# Designing a minibinder against an immunity protein 35 domain

A phenylalanine sits on an exposed β-strand of the target, an immunity protein 35 domain-containing protein from Nonomuraea turkmeniaca. Its ring belongs to a small hydrophobic patch bordered by acidic side chains.

Target sequence: MVEPPEDALYEMITELALPDNTFVIVEPDEDDPTWFASVARLDDGTYEVEYRDTLHRYHRLDTATDPSRIASDVTIWTAQASRAHAALSRDSLPDF

Starting minibinder, 93 residues: HLRIRRSGMSPIPIELRNQVVIVQPYMEYDENGRPKKIFLRVKFSDGKTVAIRLKPEKGKIRIVEDDITEERRRELIEVVRRFLRENGIEMKV

In silico complex, binder last:
Amino acid sequence: MVEPPEDALYEMITELALPDNTFVIVEPDEDDPTWFASVARLDDGTYEVEYRDTLHRYHRLDTATDPSRIASDVTIWTAQASRAHAALSRDSLPDF
Amino acid sequence: HLRIRRSGMSPIPIELRNQVVIVQPYMEYDENGRPKKIFLRVKFSDGKTVAIRLKPEKGKIRIVEDDITEERRRELIEVVRRFLRENGIEMKV
Repeated sequence: MVEPPEDALYEMITELALPDNTFVIVEPDEDDPTWFASVARLDDGTYEVEYRDTLHRYHRLDTATDPSRIASDVTIWTAQASRAHAALSRDSLPDF
Repeated sequence: HLRIRRSGMSPIPIELRNQVVIVQPYMEYDENGRPKKIFLRVKFSDGKTVAIRLKPEKGKIRIVEDDITEERRRELIEVVRRFLRENGIEMKV
């Protein structure tokens, strides 16, 4: 299982700028992802951080100001989401 | 494997009947430069966000939201139609 580098995410968050580089998304490298996290730079200079996992019916939308904290939080959440979904794939669901 | 994607497109205001929504697009292209996968982050005037995934060649639309009203669904489909038209993307909607 490969985690995205937190340092690379931090740099991409700090590079977010109006008008044409306003959000970044972290998702599984799959054709039809079922979860993602995203960071959007808002007009007032704050960030909107979104987490969504459709298989677990999870959705959270946070406002934040610190790119370092955002990069850490997103890295932790996406690592957890990646491990949970990999565990389901590895265990193979039983046919009933 | 995870991937990190960044938008290379400006947010797009789209005027609906009773509000303006802001769309933040991300597009992936096939080997011929045609849109293959599109992610739209749609922000409504009340601050709520909805994500939409499109596959133009397959004609597939997936609204990433658990509980939406029929009115909200119609609004999102209109957002998709206007986005596609503004960007010259052919897709049955």

That phenylalanine is target Phe23, and Ile25 and Phe36 complete the patch. The binder's first strand pairs with the target backbone from Phe23 to Glu27, while its fourth and fifth strands cover the patch. All structures and binding outcomes here are computational estimates, and none has been measured.

Each mutant makes one change in the binder and is compared with the parent sequence, meaning the best design so far.

## 1. Phe39→Met

Phe39→Met ranks worse than the parent sequence. On the binder's fourth strand, Phe39 rests against target Phe23, Ile25 and Phe36. Methionine keeps the latter two but loses Phe23, suggesting that a flexible chain covers the patch less well than a flat ring.

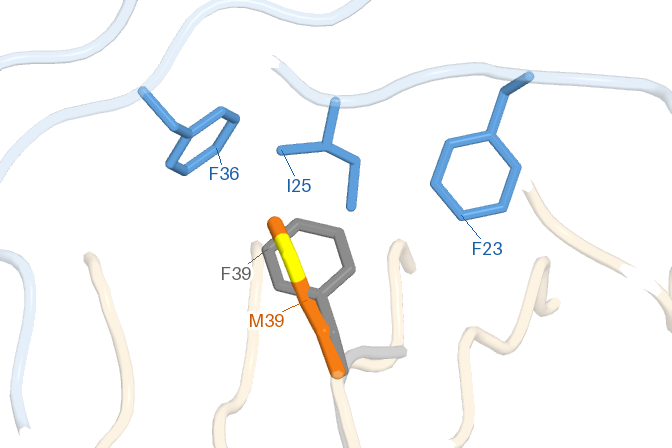
Phe39→Met beside target Phe23, Ile25 and Phe36, with the old side chain gray, the new one orange and target residues blue. Only one of the repeated predictions is pictured each time, with dashes for its possible hydrogen bonds; the text counts only contacts that most of the models share.

## 2. Arg41→Gln

Arg41→Gln is predicted to destabilize the complex greatly. Arg41, also on the fourth strand, forms salt bridges with target Glu48 and Glu50. Glutamine touches target Phe23 and hydrogen-bonds to Ser38 and Glu50, but these neutral contacts apparently cannot replace arginine's. Binder Lys37 also loses hydrogen bonds to the target backbone.

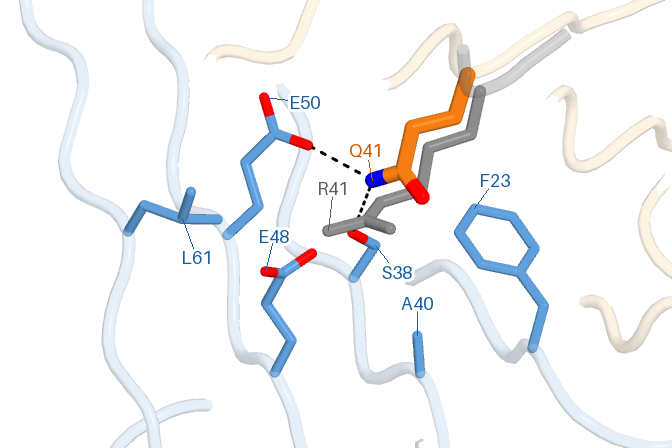
Arg41→Gln with target Phe23, Ser38, Glu48 and Glu50.

## 3. Phe39→His

With Phe39→His, predicted binding is reduced. Histidine still meets target Phe23, Ile25 and Phe36, although binder Arg5 and Arg53 lose some packing. Its smaller, more polar ring is probably a poorer match for this hydrophobic surface.

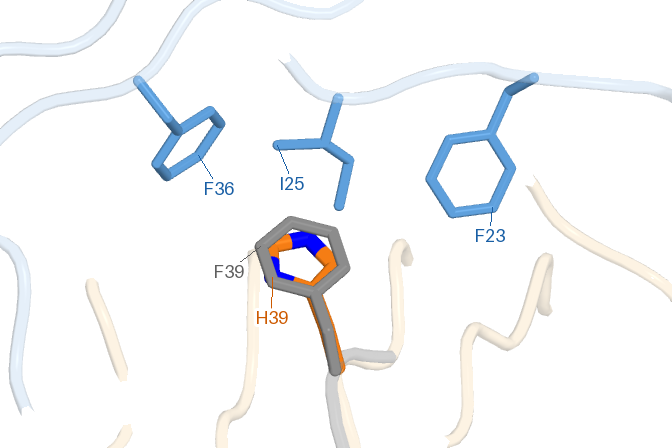
Phe39→His with target Phe23, Ile25 and Phe36.

## 4. Leu2→Asn

Leu2→Asn scores below the parent sequence. At the start of the first strand, leucine nestles among target Pro4, Pro28 and Trp35, whereas asparagine retains only Trp35. A polar amide seems ill suited to these largely nonpolar rings.

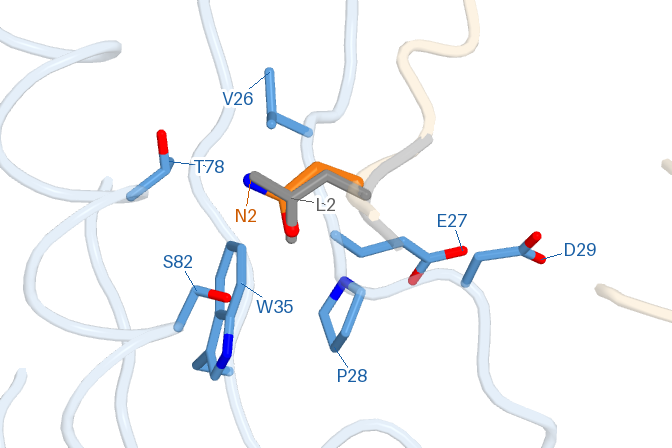
Leu2→Asn near target Pro28 and Trp35.

## 5. Lys55→Asn

The Lys55→Asn mutant ranks worse. Lys55, on the fifth strand, makes a salt bridge to Asp31 in an acidic target loop. The shorter, neutral asparagine finds no lasting partner, so the lost charge pair is the likely cost.

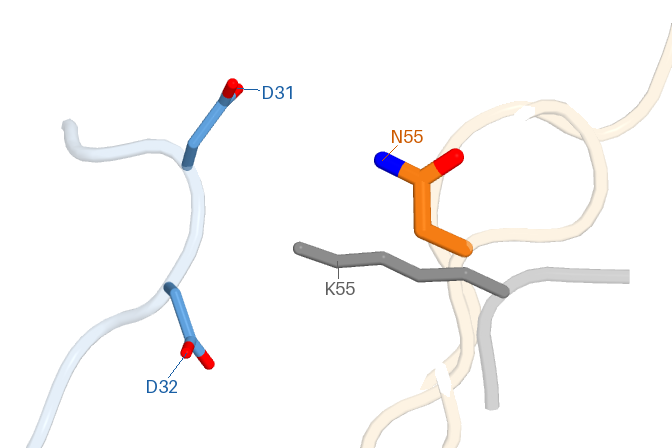
Lys55→Asn near target Asp31 and Asp32.

## 6. Arg5→Leu

With Arg5→Leu, predicted binding is greatly improved. Both residues pair their backbone with target Ile25 and lie against its side chain, but leucine also contacts target Glu27. Elsewhere, binder Asp66 gains a salt bridge to target Arg52, and binder Arg3 loses one to target Asp29.

A compact hydrophobic side chain may shield the junction between the paired strands better than arginine, which makes no salt bridge to the target here. Leu5 is carried forward into the new parent sequence.

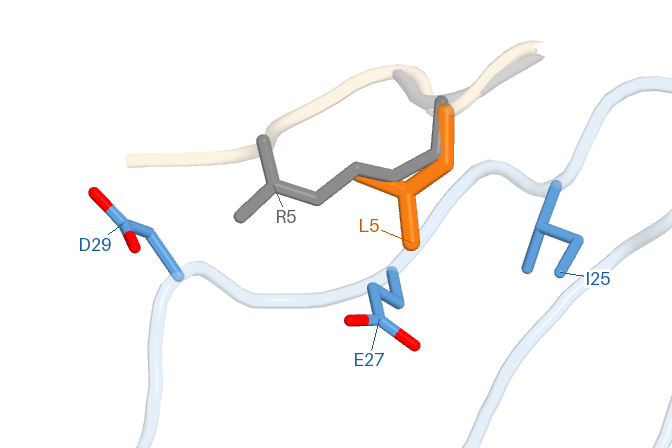
Arg5→Leu with target Ile25, Glu27 and Asp29.

## 7. Lys60→Ser

Lys60→Ser scores below the new parent sequence. In that parent, Lys60 reaches from the sixth strand to form a salt bridge with target Asp32. Serine has no persistent target contact, and binder Lys37 loses its hydrogen bond to the backbone of target Asp31. The hold on the acidic loop probably loosens.

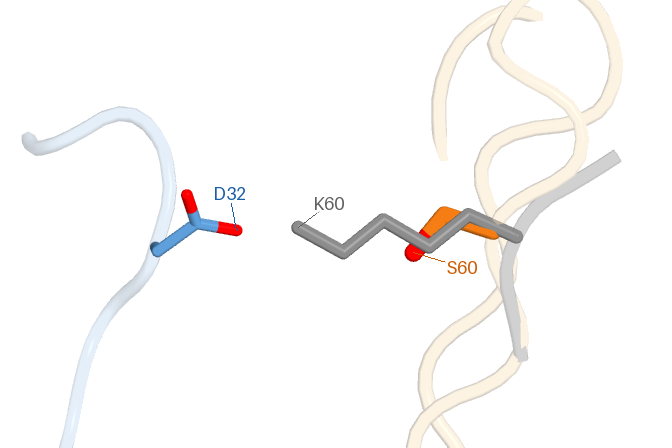
Lys60→Ser near target Asp32.

## 8. Ser7→Ile

Ser7→Ile ranks far worse. At the end of the first strand, either residue touches target Phe23 and pairs with its backbone, so the local contacts do not explain the drop. Isoleucine's bulk might disturb its neighbors: binder Leu5 stops packing against target Ile25, and binder Arg41 against target Phe23.

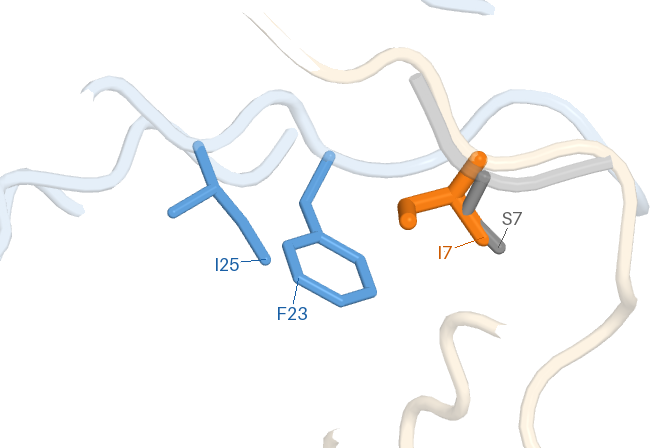
Ser7→Ile with target Phe23 and Ile25.

## 9. Arg41→Asn

Arg41→Asn reduces predicted binding. Asparagine preserves the contact that arginine makes with target Phe23 in this parent, but trades the salt bridges to target Glu48 and Glu50 for a hydrogen bond to Glu50. Losing the charge plausibly contributes, as with glutamine.

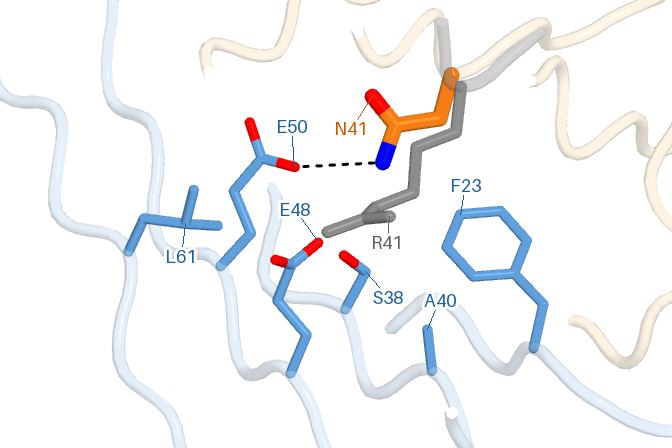
Arg41→Asn with target Phe23, Glu48 and Glu50.

## 10. Arg53→Gly

Arg53→Gly scores far below the parent sequence. Arg53, on the fifth strand, forms a salt bridge with target Glu27 and leans against target Pro33. Glycine loses both interactions, and its flexibility may also unsettle the strand. Binder Lys37 picks up a bridge to Glu27, evidently too little to compensate.

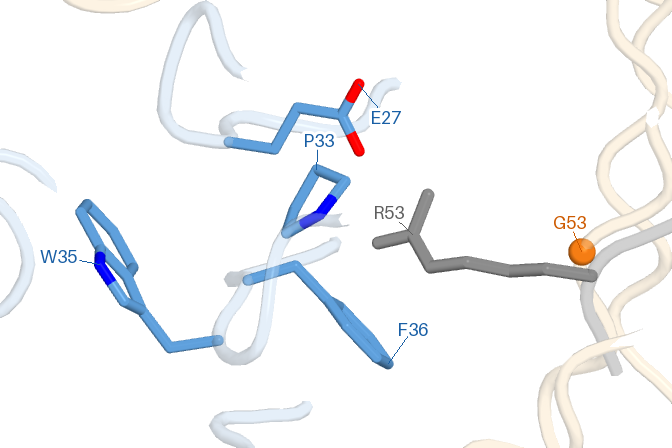
Arg53→Gly near target Glu27, Pro33, Trp35 and Phe36.

## 11. Arg3→Lys

Arg3→Lys is predicted to destabilize the complex. Lysine keeps the first strand's backbone pairing with target Glu27 and its contact with target Asp29, but the salt bridge to Glu27 disappears. Although the charge is the same, arginine's longer reach and broad guanidinium group probably meet this carboxylate more easily.

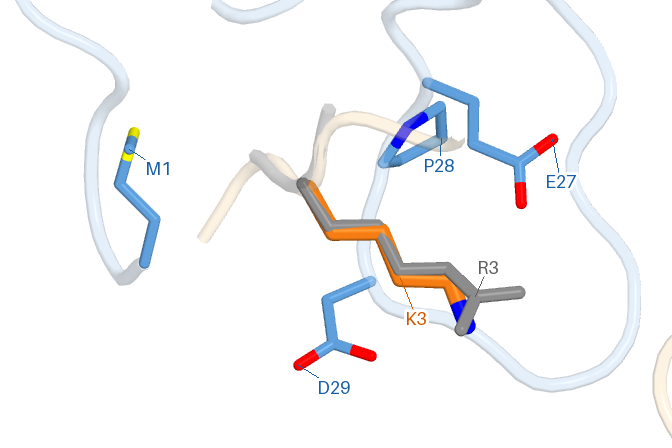
Arg3→Lys with target Glu27, Pro28 and Asp29.

## 12. Arg53→Gln

The Arg53→Gln mutant ranks worse. Glutamine only grazes target Glu27 and Pro33, where arginine supplies a salt bridge and packing. A fairly long polar side chain thus appears insufficient without arginine's reach and charge.

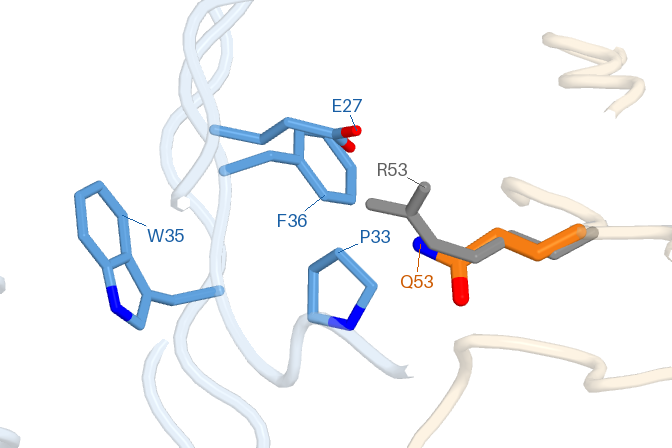
Arg53→Gln near target Glu27 and Pro33.

## 13. Arg41→Lys

Predicted binding is reduced by Arg41→Lys. Lysine keeps the salt bridges to target Glu48 and Glu50 and adds a hydrogen bond to target Ser38, but no longer touches Phe23. Binder Asp66 also loses its bridge to target Arg52. Charge seems to be only part of what arginine offers here, with shape mattering too.

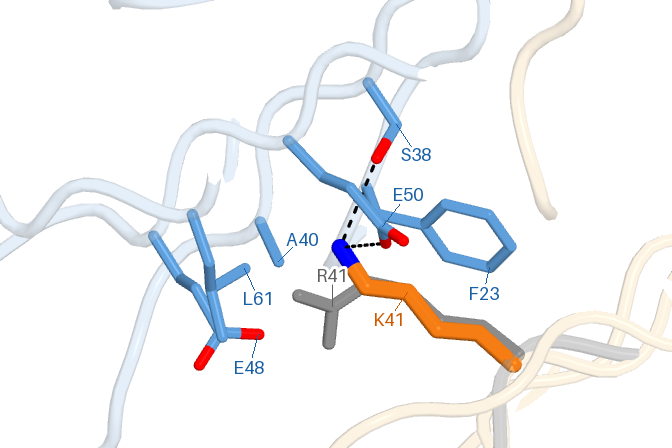
Arg41→Lys with target Phe23, Ser38, Glu48 and Glu50.

## 14. Arg53→Pro

Arg53→Pro is predicted to destabilize the complex severely. Proline gives up the contacts with target Glu27 and Pro33 and merely brushes target Phe36. Because it lacks a backbone amide hydrogen and restricts backbone rotation, it may also distort the fifth strand.

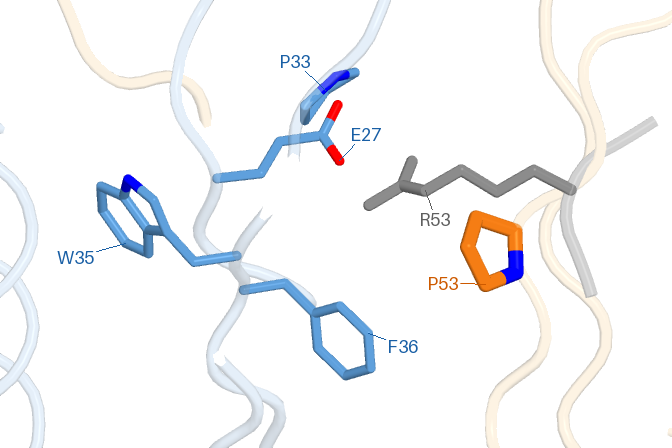
Arg53→Pro near target Glu27, Pro33 and Phe36.

## 15. Ser7→Thr

Ser7→Thr leaves predicted binding essentially unchanged. Threonine still touches target Phe23 and adds Asn21, but loses the backbone hydrogen bond to Phe23, and these effects may cancel. Since threonine is β-branched like isoleucine, size or polarity more likely separates the two. The parent sequence keeps Ser7.

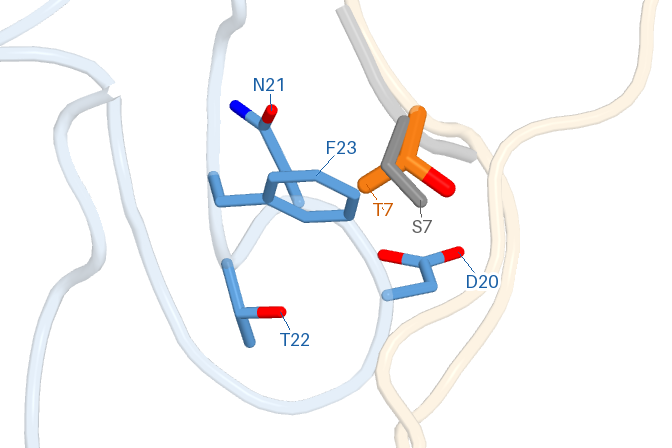
Ser7→Thr with target Asn21, Thr22 and Phe23.

## 16. Arg41→Tyr

Arg41→Tyr ranks far worse. Tyrosine maintains contact with target Phe23 but engages neither Glu48 nor Glu50, and binder Ile4 and Leu5 lose some packing. Taken together, the mutants at this position suggest a need for both charge pairing and packing, which only arginine combines among the residues tried.

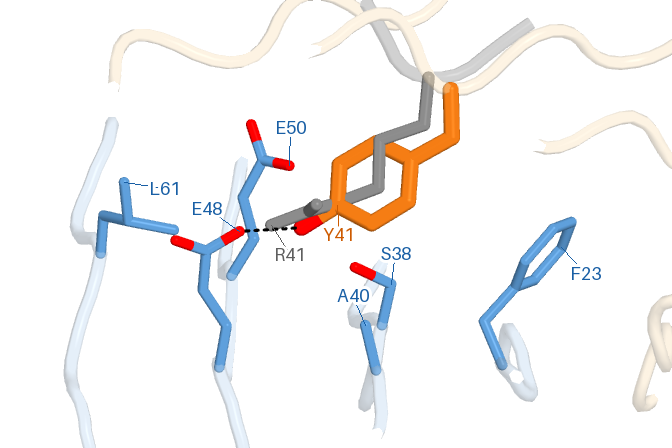
Arg41→Tyr with target Phe23, Glu48 and Glu50.

## 17. Phe39→Trp

With Phe39→Trp, predicted binding is sharply reduced. The larger ring keeps target Ile25 and Phe36 yet loses Phe23, and contacts shift along the binder's first strand and the following loop. The patch appears to select for phenylalanine's size and shape as well as its hydrophobicity.

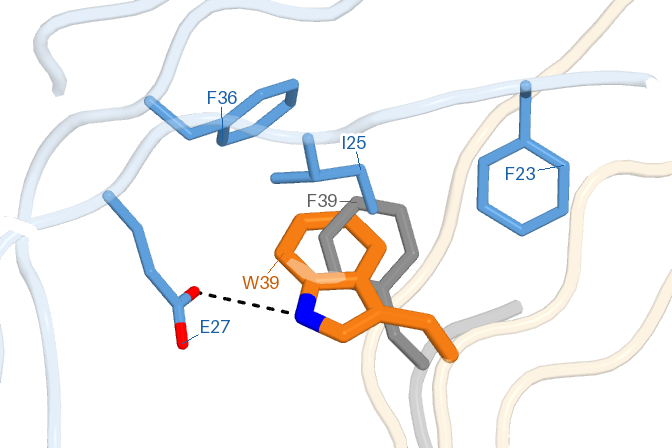
Phe39→Trp with target Phe23, Ile25, Glu27 and Phe36.

## 18. Leu2→Lys

Leu2→Lys scores below the parent sequence. Leucine touches only target Trp35 in this parent. Lysine keeps that contact, adds target Val26 and Thr78, and forms hydrogen bonds with Glu3 and Thr78. These gains do not explain the decline. Placing a charge in nonpolar surroundings may be costly, and binder Ile4 and Ser10 lose their respective contacts with target Val26 and Pro19.

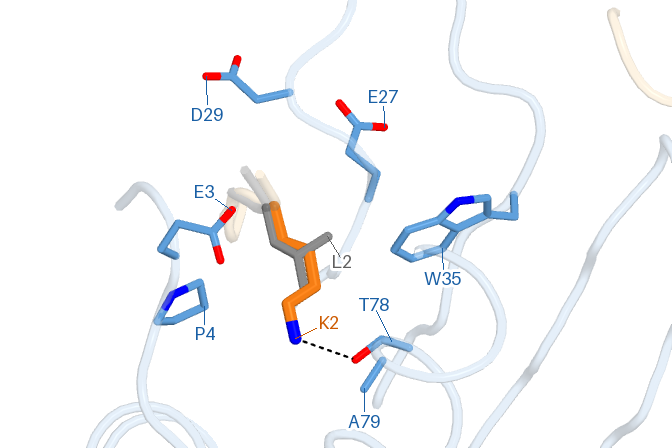
Leu2→Lys near target Glu3, Pro4, Trp35 and Thr78.

## 19. Thr49→Val

Thr49→Val ranks better. On the fifth strand, threonine hydrogen-bonds to target Glu50 and rests against target Leu61. Valine replaces the hydroxyl with a methyl group and keeps only Leu61, so a fully nonpolar contact may be worth more than that hydrogen bond. Binder His1 and Leu2 also gain contacts near the target's N-terminus, which could contribute. Val49 is retained.

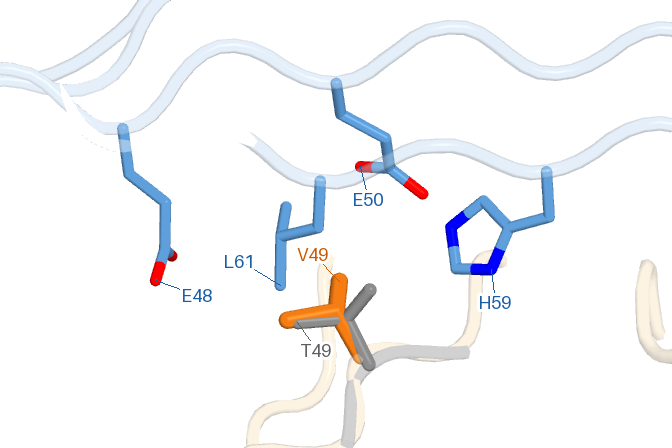
Thr49→Val with target Glu48, Glu50, His59 and Leu61.

## What this target wants from a binder

The best design combines Arg5→Leu and Thr49→Val. It ranks far better than the starting minibinder, and its interface is predicted with confidence.

Final sequence: HLRILRSGMSPIPIELRNQVVIVQPYMEYDENGRPKKIFLRVKFSDGKVVAIRLKPEKGKIRIVEDDITEERRRELIEVVRRFLRENGIEMKV

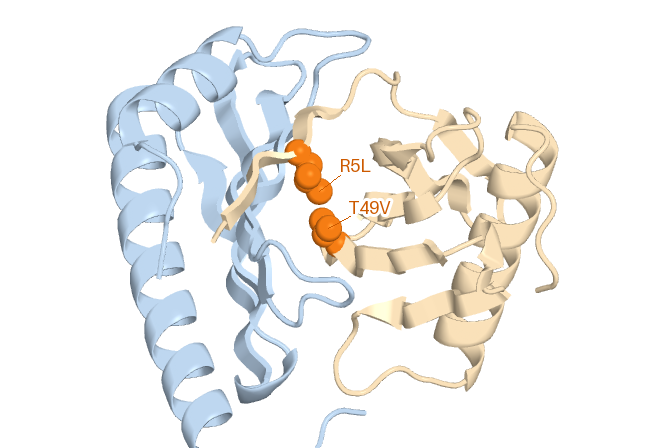
The final complex, with the target pale blue, the binder pale orange and the changed side chains, Leu5 and Val49, as orange spheres.

The predictions favor a first strand that pairs through binder positions 3, 5 and 7 with target Glu27, Ile25 and Phe23. Along it, they prefer leucine at 2 and 5, arginine at 3, and a small polar serine or threonine at 7. Across the binder's sheet, they favor phenylalanine at 39 over the hydrophobic patch and valine at 49 against target Leu61.

Positive charge is favored where it meets a specific acidic partner. Binder Arg41 pairs with target Glu48 and Glu50, binder Arg53 with target Glu27, and binder lysines at 55 and 60 suit the target's Asp31–Asp32 loop, although the Lys60 bridge is not seen in the final model.

The predictions argue against neutralizing these charges, substituting lysine for arginine at 3 or 41, and placing polar residues at 2 or 39. The largest predicted penalties come from isoleucine at 7, tryptophan at 39, glutamine or tyrosine at 41, and glycine or proline at 53.